# Substitutions in a minibinder against a RelE/StbE family toxin

The starting design is a 91-residue minibinder that rests two helices against a bacterial type II toxin-antitoxin mRNA interferase toxin of the RelE/StbE family. All structures and binding outcomes here are computed predictions, not measurements.

Target sequence: MAYQVKFEEKAKADFAKLDNSVKIKILKYLKKIEERDDPRTLGEELAENLAGYWRYRVGDFRLIAEIQDDVFVVLMLVIDKRATVYKIAAKRLAK

Starting design: DKDKKKKKKFENVLLNALFEFRTGVKSMEIKVISEKGDVLTIKLDDKNKKNALDLVLEEGEEFFSKLMKKGENPVVKIRDLETGKELIVKI

Structure prediction before any mutation:
Amino acid sequence: MAYQVKFEEKAKADFAKLDNSVKIKILKYLKKIEERDDPRTLGEELAENLAGYWRYRVGDFRLIAEIQDDVFVVLMLVIDKRATVYKIAAKRLAK
Amino acid sequence: DKDKKKKKKFENVLLNALFEFRTGVKSMEIKVISEKGDVLTIKLDDKNKKNALDLVLEEGEEFFSKLMKKGENPVVKIRDLETGKELIVKI
Repeated sequence: MAYQVKFEEKAKADFAKLDNSVKIKILKYLKKIEERDDPRTLGEELAENLAGYWRYRVGDFRLIAEIQDDVFVVLMLVIDKRATVYKIAAKRLAK
Repeated sequence: DKDKKKKKKFENVLLNALFEFRTGVKSMEIKVISEKGDVLTIKLDDKNKKNALDLVLEEGEEFFSKLMKKGENPVVKIRDLETGKELIVKI
């Protein structure tokens, strides 16, 4: 069963502001994720305050996601540069 | 360079359209219209969703390159075929 990648609204805004070259790399990477039976064969699970979230690497950028197995969705939550993505993710995803 | 800036703007419009198609718009029509009336039309739906990125970039960039050689500035129209909403961008 193939997973679909979807974007939360703030992640859509993150995507919209990226340079064209980064947008292309991300769009190609989403295809790689969706071609896999298991989206966890790419990327890595995060730990500590972001435990349970998944991270994908695209050049200097990181995609923070929630993998929703019950509906076969990889939900993108944050897109940012490596240096700042974890601060933004903590801010958006902390309850 | 003005030609590089126009190419970046054109590509940006196509990438934003592809993102919208990928994230919610179920069917989309992209038209690239030259000043002299030449038209490239790309229709995106479930049939070509898997290859949409390559299709739009290859066809769009080829058509845009021909127009720039002629010194023409295109207009891009992006239509959500389900809602009728349309975005028009002058390049």

The binder's first helix supplies most of the interface, running from target N20 past K23 and I24 to F7 and E34. Its second helix sets L53 against target L27 and K28, and L57 against target I24. Every substitution is in the binder and is made on the current lead, initially the starting design.

1. K8->E alters a first-helix lysine that has a backbone hydrogen bond with target N20. Judged against the current lead, it confers improved predicted binding and is carried forward. The same bond persists, so the contacts do not explain the gain, though the charge reversal may suit this lysine-rich target surface.

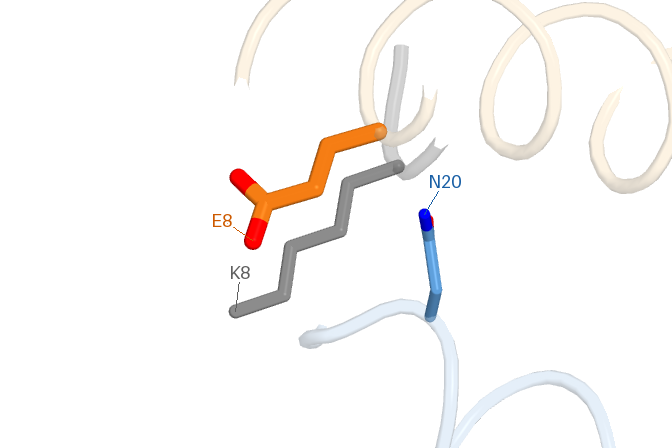
K8->E beside target N20, with the old side chain in gray, the new one in orange and the target's residue in blue. Only one of the repeated predictions is pictured each time, with dashes for its possible hydrogen bonds; the discussion ignores those that don't recur across predictions.

2. E11->A/K49->R changes a glutamate that grazes target N20 and a loop lysine with no lasting target contact. The pair appears to impair modelled binding and is dropped. A11 still grazes target N20 and R49 finds no steady partner, leaving the loss unexplained.

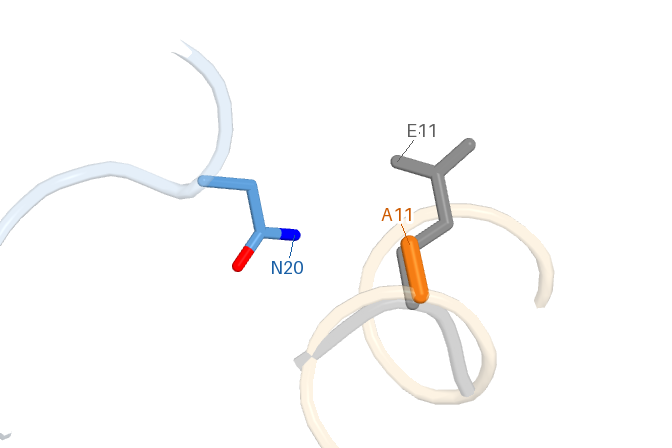
E11->A beside target N20.

3. L15->P replaces a first-helix leucine nestled against target N20, K23 and I24. Compared with the current lead, it produces much looser predicted binding and is rejected. The mutant cannot be placed reliably on the target, probably because proline both distorts the helix and removes leucine's packing.

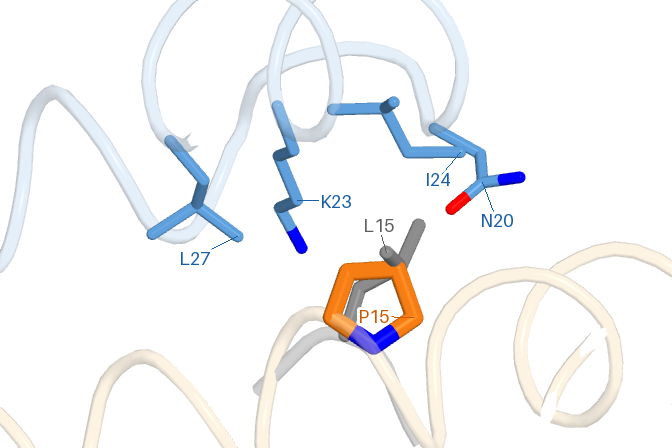
L15->P with target N20, K23, I24 and L27.

4. F19->W/R22->S changes two first-helix residues: F19 lies against target F7, K12, F15 and L27, while R22 meets target L30 and forms a salt bridge with E34. The mutant's affinity is estimated to be far lower than that of the current lead, which stands. W19 keeps all but the target L27 contact, whereas S22 only skims the surface. The lost salt bridge, the bulkier ring or both may be responsible.

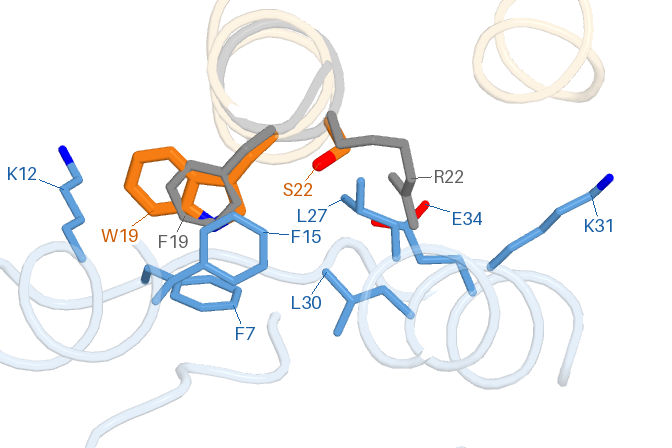
F19->W/R22->S with target F7, K12, F15, L27, L30, K31 and E34.

5. L18->M alters a first-helix leucine that only brushes target L27. Next to the current lead, the mutant is predicted to bind about equally well, and leucine is kept. Methionine makes the same glancing contact, suggesting a peripheral position.

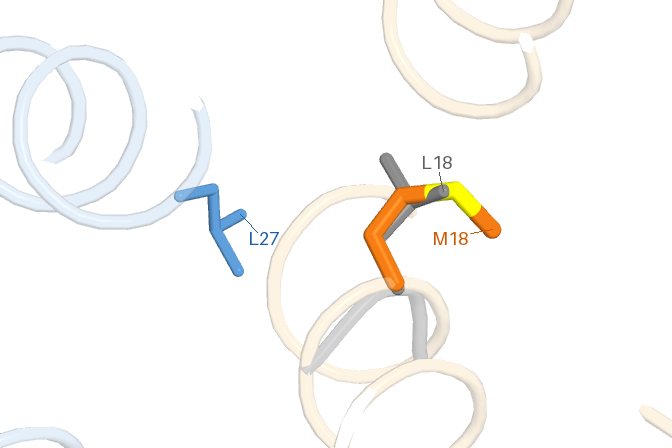
L18->M beside target L27.

6. E11->G/L18->H replaces residues in light contact with target N20 and L27, respectively. Given this pair, binding is expected to be essentially unaltered, and the lead stays. G11 remains marginal, while H18 settles against target L27. Either both changes matter little, or that packing offsets glycine's tendency to loosen a helix.

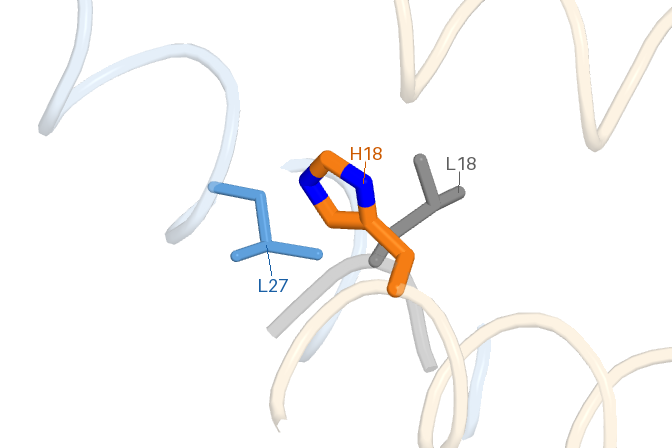
L18->H beside target L27.

7. E11->Y/N12->S changes two neighbours of target N20, which E11 grazes and N12 hydrogen-bonds. Judged against the current lead, the pair confers greatly diminished predicted binding and is discarded. Y11 gains no packing, S12 makes a backbone hydrogen bond with target N20 and also bonds to K23, and binder K50 loses its backbone bond with target K31. Either substitution could carry the cost.

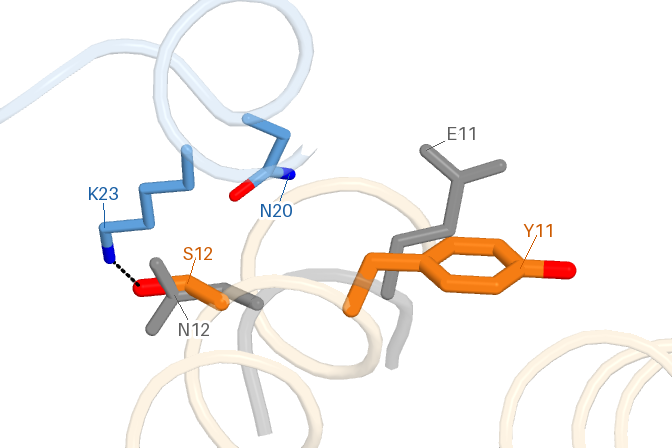
E11->Y/N12->S with target N20 and K23.

8. E11->I/T23->Q replaces the glutamate near target N20 and a first-helix threonine resting on target F7. The pair appears to improve modelled binding and becomes the current lead. I11 packs against target N20, to which binder E8 gains a hydrogen bond. Q23 still rests on target F7 and now bonds to its backbone, plausibly through glutamine's longer reach. Neither substitution can be credited alone.

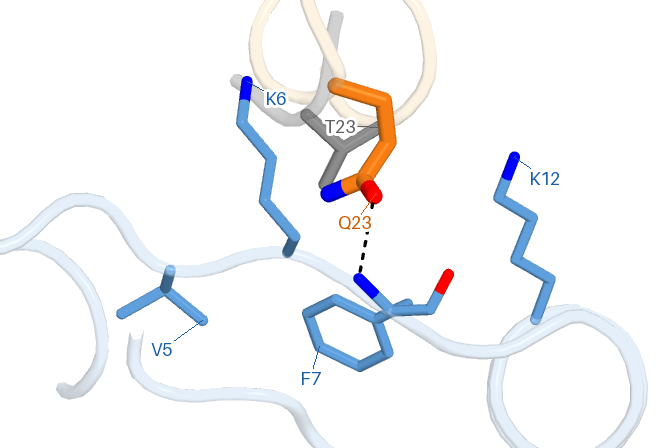
T23->Q with target V5, K6, F7 and K12.

9. K4->E/I11->Y alters a first-helix lysine without a steady target partner and the isoleucine lying against target N20. Compared with the current lead, it produces much looser predicted binding and is not kept. E4 remains unengaged, and Y11 hardly meets target N20. Both mutants carrying Y11 fare badly, suggesting a poor fit for the ring, although neither isolates it.

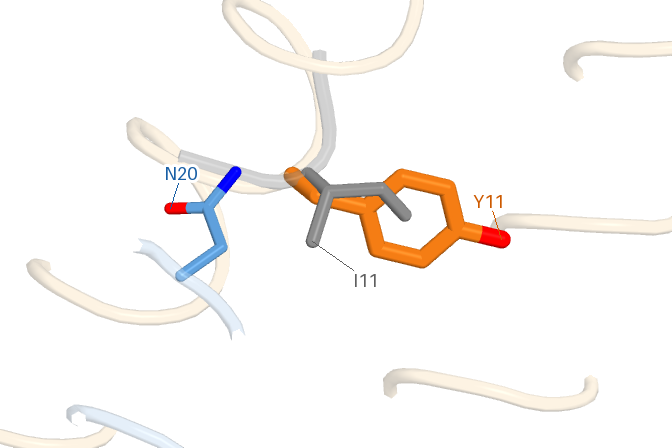
I11->Y beside target N20.

10. E35->D/K49->Y changes two loop residues: E35 has no lasting target contact, and K49 now brushes target Q4. The mutant's affinity is estimated to be higher than that of the current lead, which it replaces. Y49 lies against target E34 and hydrogen-bonds to it, while binder R22 gains a backbone bond with target K6. D35 stays unengaged, so the new contacts offer a plausible reason, but the substitutions' shares are unknown.

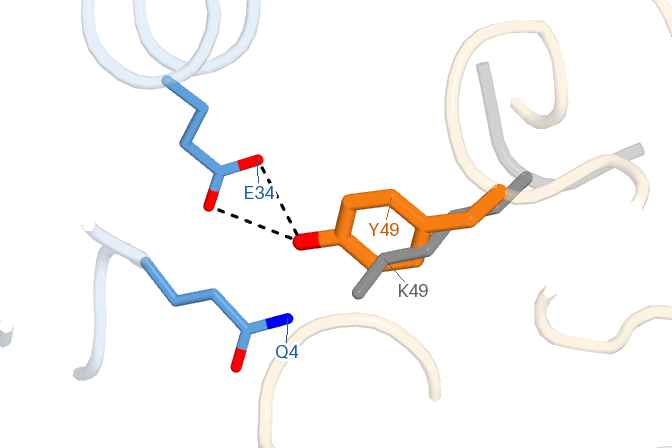
K49->Y with target Q4 and E34.

11. L15->M/Q23->F replaces the leucine against target N20, K23 and I24, and the glutamine that now touches target K6, F7 and K12. Next to the current lead, the mutant is predicted to bind far worse and is set aside. M15 loses target N20, and F23 meets target V5, F7 and L30 without the backbone bond. Binder E8 and R22 each lose a hydrogen bond and Y49 its packing, suggesting a disturbance across the interface.

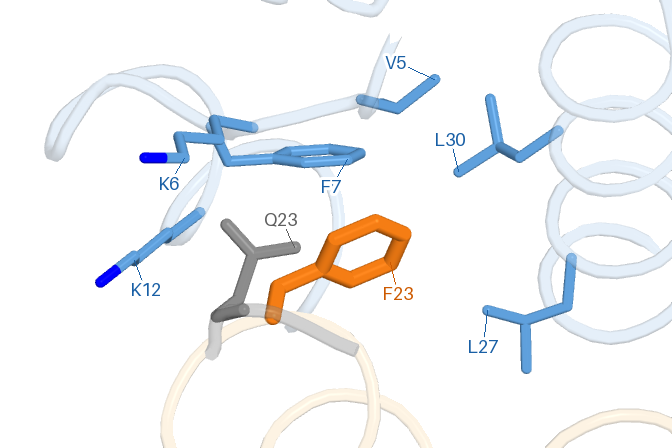
Q23->F with target V5, K6, F7, K12, L27 and L30.

12. L15->S/Q23->Y changes the same leucine on the target helix and the glutamine bonded to the backbone of target F7. Given this pair, binding is expected to be sharply diminished, and the lead is retained. No dependable bound arrangement emerges. Serine probably offers too little nonpolar surface, and tyrosine lacks glutamine's amide.

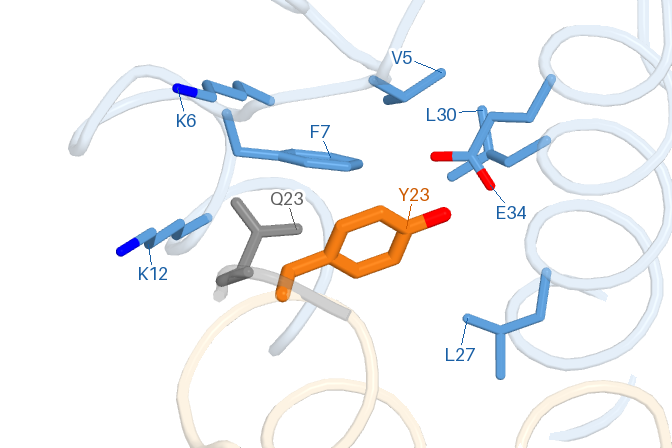
Q23->Y with target V5, K6, F7, K12, L27, L30 and E34.

13. F19->L/R22->E replaces the ring against target F7, K12 and F15, and the arginine linked to target K6 and E34. Judged against the current lead, the pair confers diminished predicted binding and is dropped. L19 meets target F7, F15 and L27, while E22 rests on target L30 and probably repels nearby E34. Binder N12 loses its hydrogen bond, and Q23 and Y49 lose some packing. New bonds, including a salt bridge from binder E20 to target K12, apparently do not compensate.

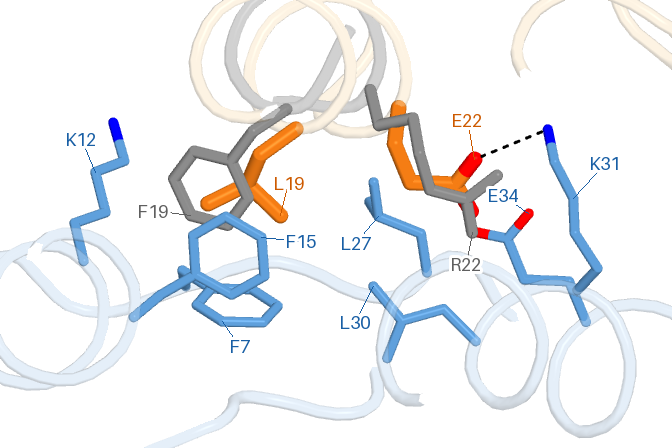
F19->L/R22->E with target F7, K12, F15, L27, L30, K31 and E34.

14. N12->S/V75->I alters the asparagine bonded to target N20 and a third-strand valine with no steady target contact. The pair appears to impair modelled binding, so the lead holds. S12 bonds to target K23 instead, and I75 remains uninvolved. The exchange of hydrogen-bond partners may be unfavorable.

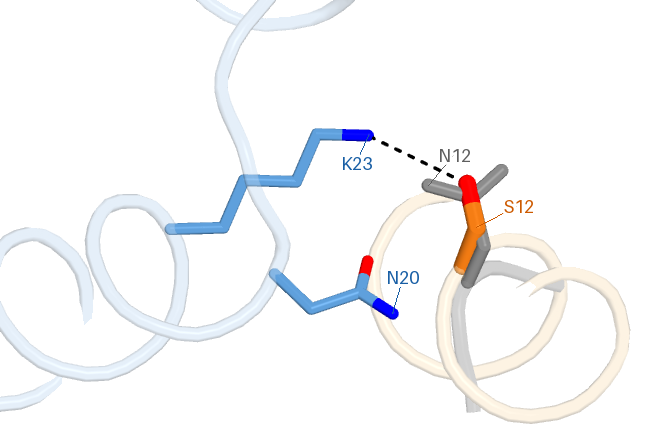
N12->S with target N20 and K23.

15. L15->R/L18->Y replaces the leucine against target N20, K23 and I24, and the one brushing target L27. Compared with the current lead, it produces much looser predicted binding and is rejected. Its placement is uncertain, but arginine would plausibly clash in charge with target K23 and suit nonpolar I24 poorly. Tyrosine's share is unknown.

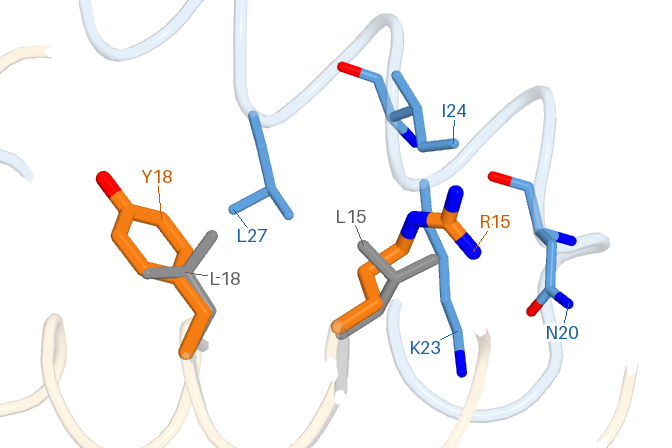
L15->R/L18->Y laid onto the earlier design's pose, with target N20, K23, I24 and L27.

16. F19->M/Q23->S changes two residues that both lie against target F7 and K12. The mutant's affinity is estimated to be lower than that of the current lead, which remains. M19 keeps phenylalanine's partners, but S23 retains only target K12. Binder R22 loses its bond with target K6, although binder E20 gains a salt bridge to target K12. Serine's short reach and the missing ring may both contribute.

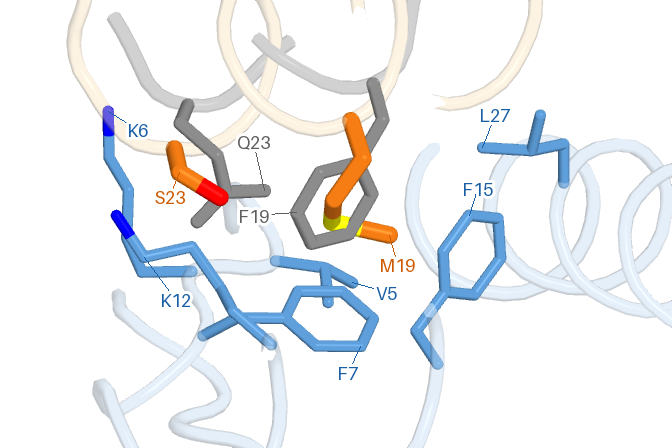
F19->M/Q23->S with target V5, K6, F7, K12, F15 and L27.

17. N12->S alone replaces the asparagine hydrogen-bonded to target N20. Next to the current lead, the mutant is predicted to bind worse, and asparagine stays. S12 only skims target N20 and K23, while binder R22 and Q23 lose their links to target K6 and K12, respectively. Serine seems too short to reproduce asparagine's bond, consistent with mutants 7 and 14.

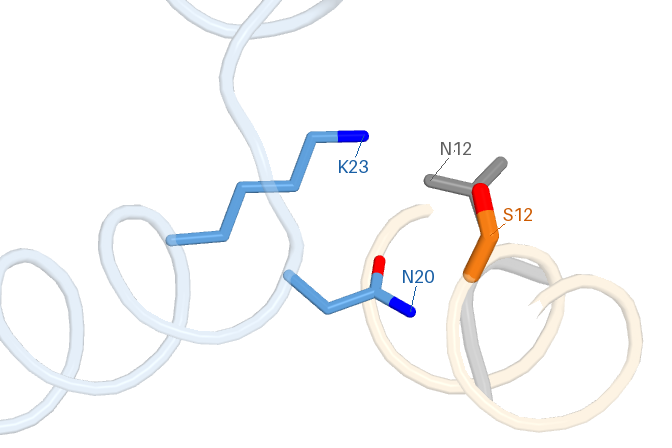
N12->S beside target N20 and K23.

18. L15->F/K50->M changes the leucine against target N20, K23 and I24, and a loop lysine with a backbone hydrogen bond to target K31. Given this pair, binding is expected to be greatly diminished, and it is not adopted. No reliable complex is obtained. The ring may be too bulky for leucine's site, although M50 could also contribute.

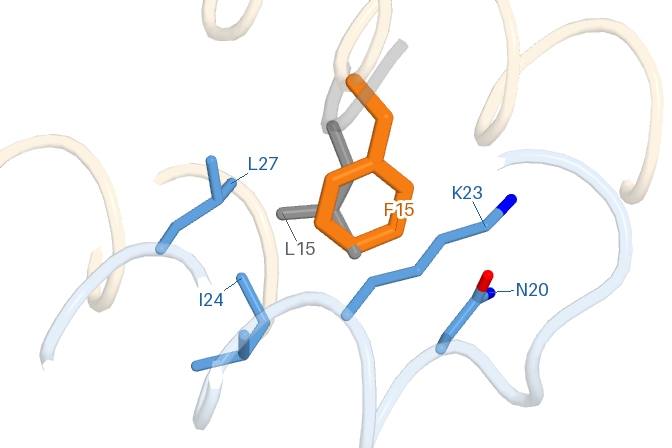
L15->F with target N20, K23, I24 and L27.

The best design of the series is mutant 10, which carries K8->E/E11->I/T23->Q/E35->D/K49->Y. Its interface is modelled with confidence, and it is predicted to bind far better than the start.

Final design: DKDKKKKEKFINVLLNALFEFRQGVKSMEIKVISDKGDVLTIKLDDKNYKNALDLVLEEGEEFFSKLMKKGENPVVKIRDLETGKELIVKI

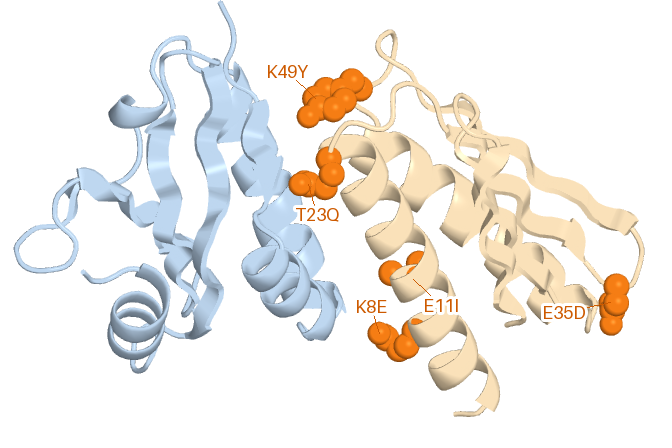
The final complex, with the target in pale blue, the binder in pale orange and the side chains that differ from the start as orange spheres.

Against this target, the predictions favor a binder helix with leucine at 15, fitted against target N20, K23 and I24. Every mutant replacing it fares far worse, although only proline is tested alone. Around target N20, they favor glutamate at binder position 8, asparagine at 12 and, on paired evidence, isoleucine at 11.

Further along, paired substitutions support binder F19 against target F7, K12 and F15, a positive R22 opposite target E34, and the amide of Q23 reaching the backbone of target F7. Binder Y49 and K50 add loop contacts with target E34 and K31, while the unvaried binder L53 and L57 supply nonpolar packing. Binder position 18 appears more tolerant.

In the binder, the predictions disfavor proline at 15 and serine at 12. With less certainty, they also disfavor tyrosine at 11, departures from phenylalanine at 19, serine or glutamate at 22, and serine or an aromatic ring at 23.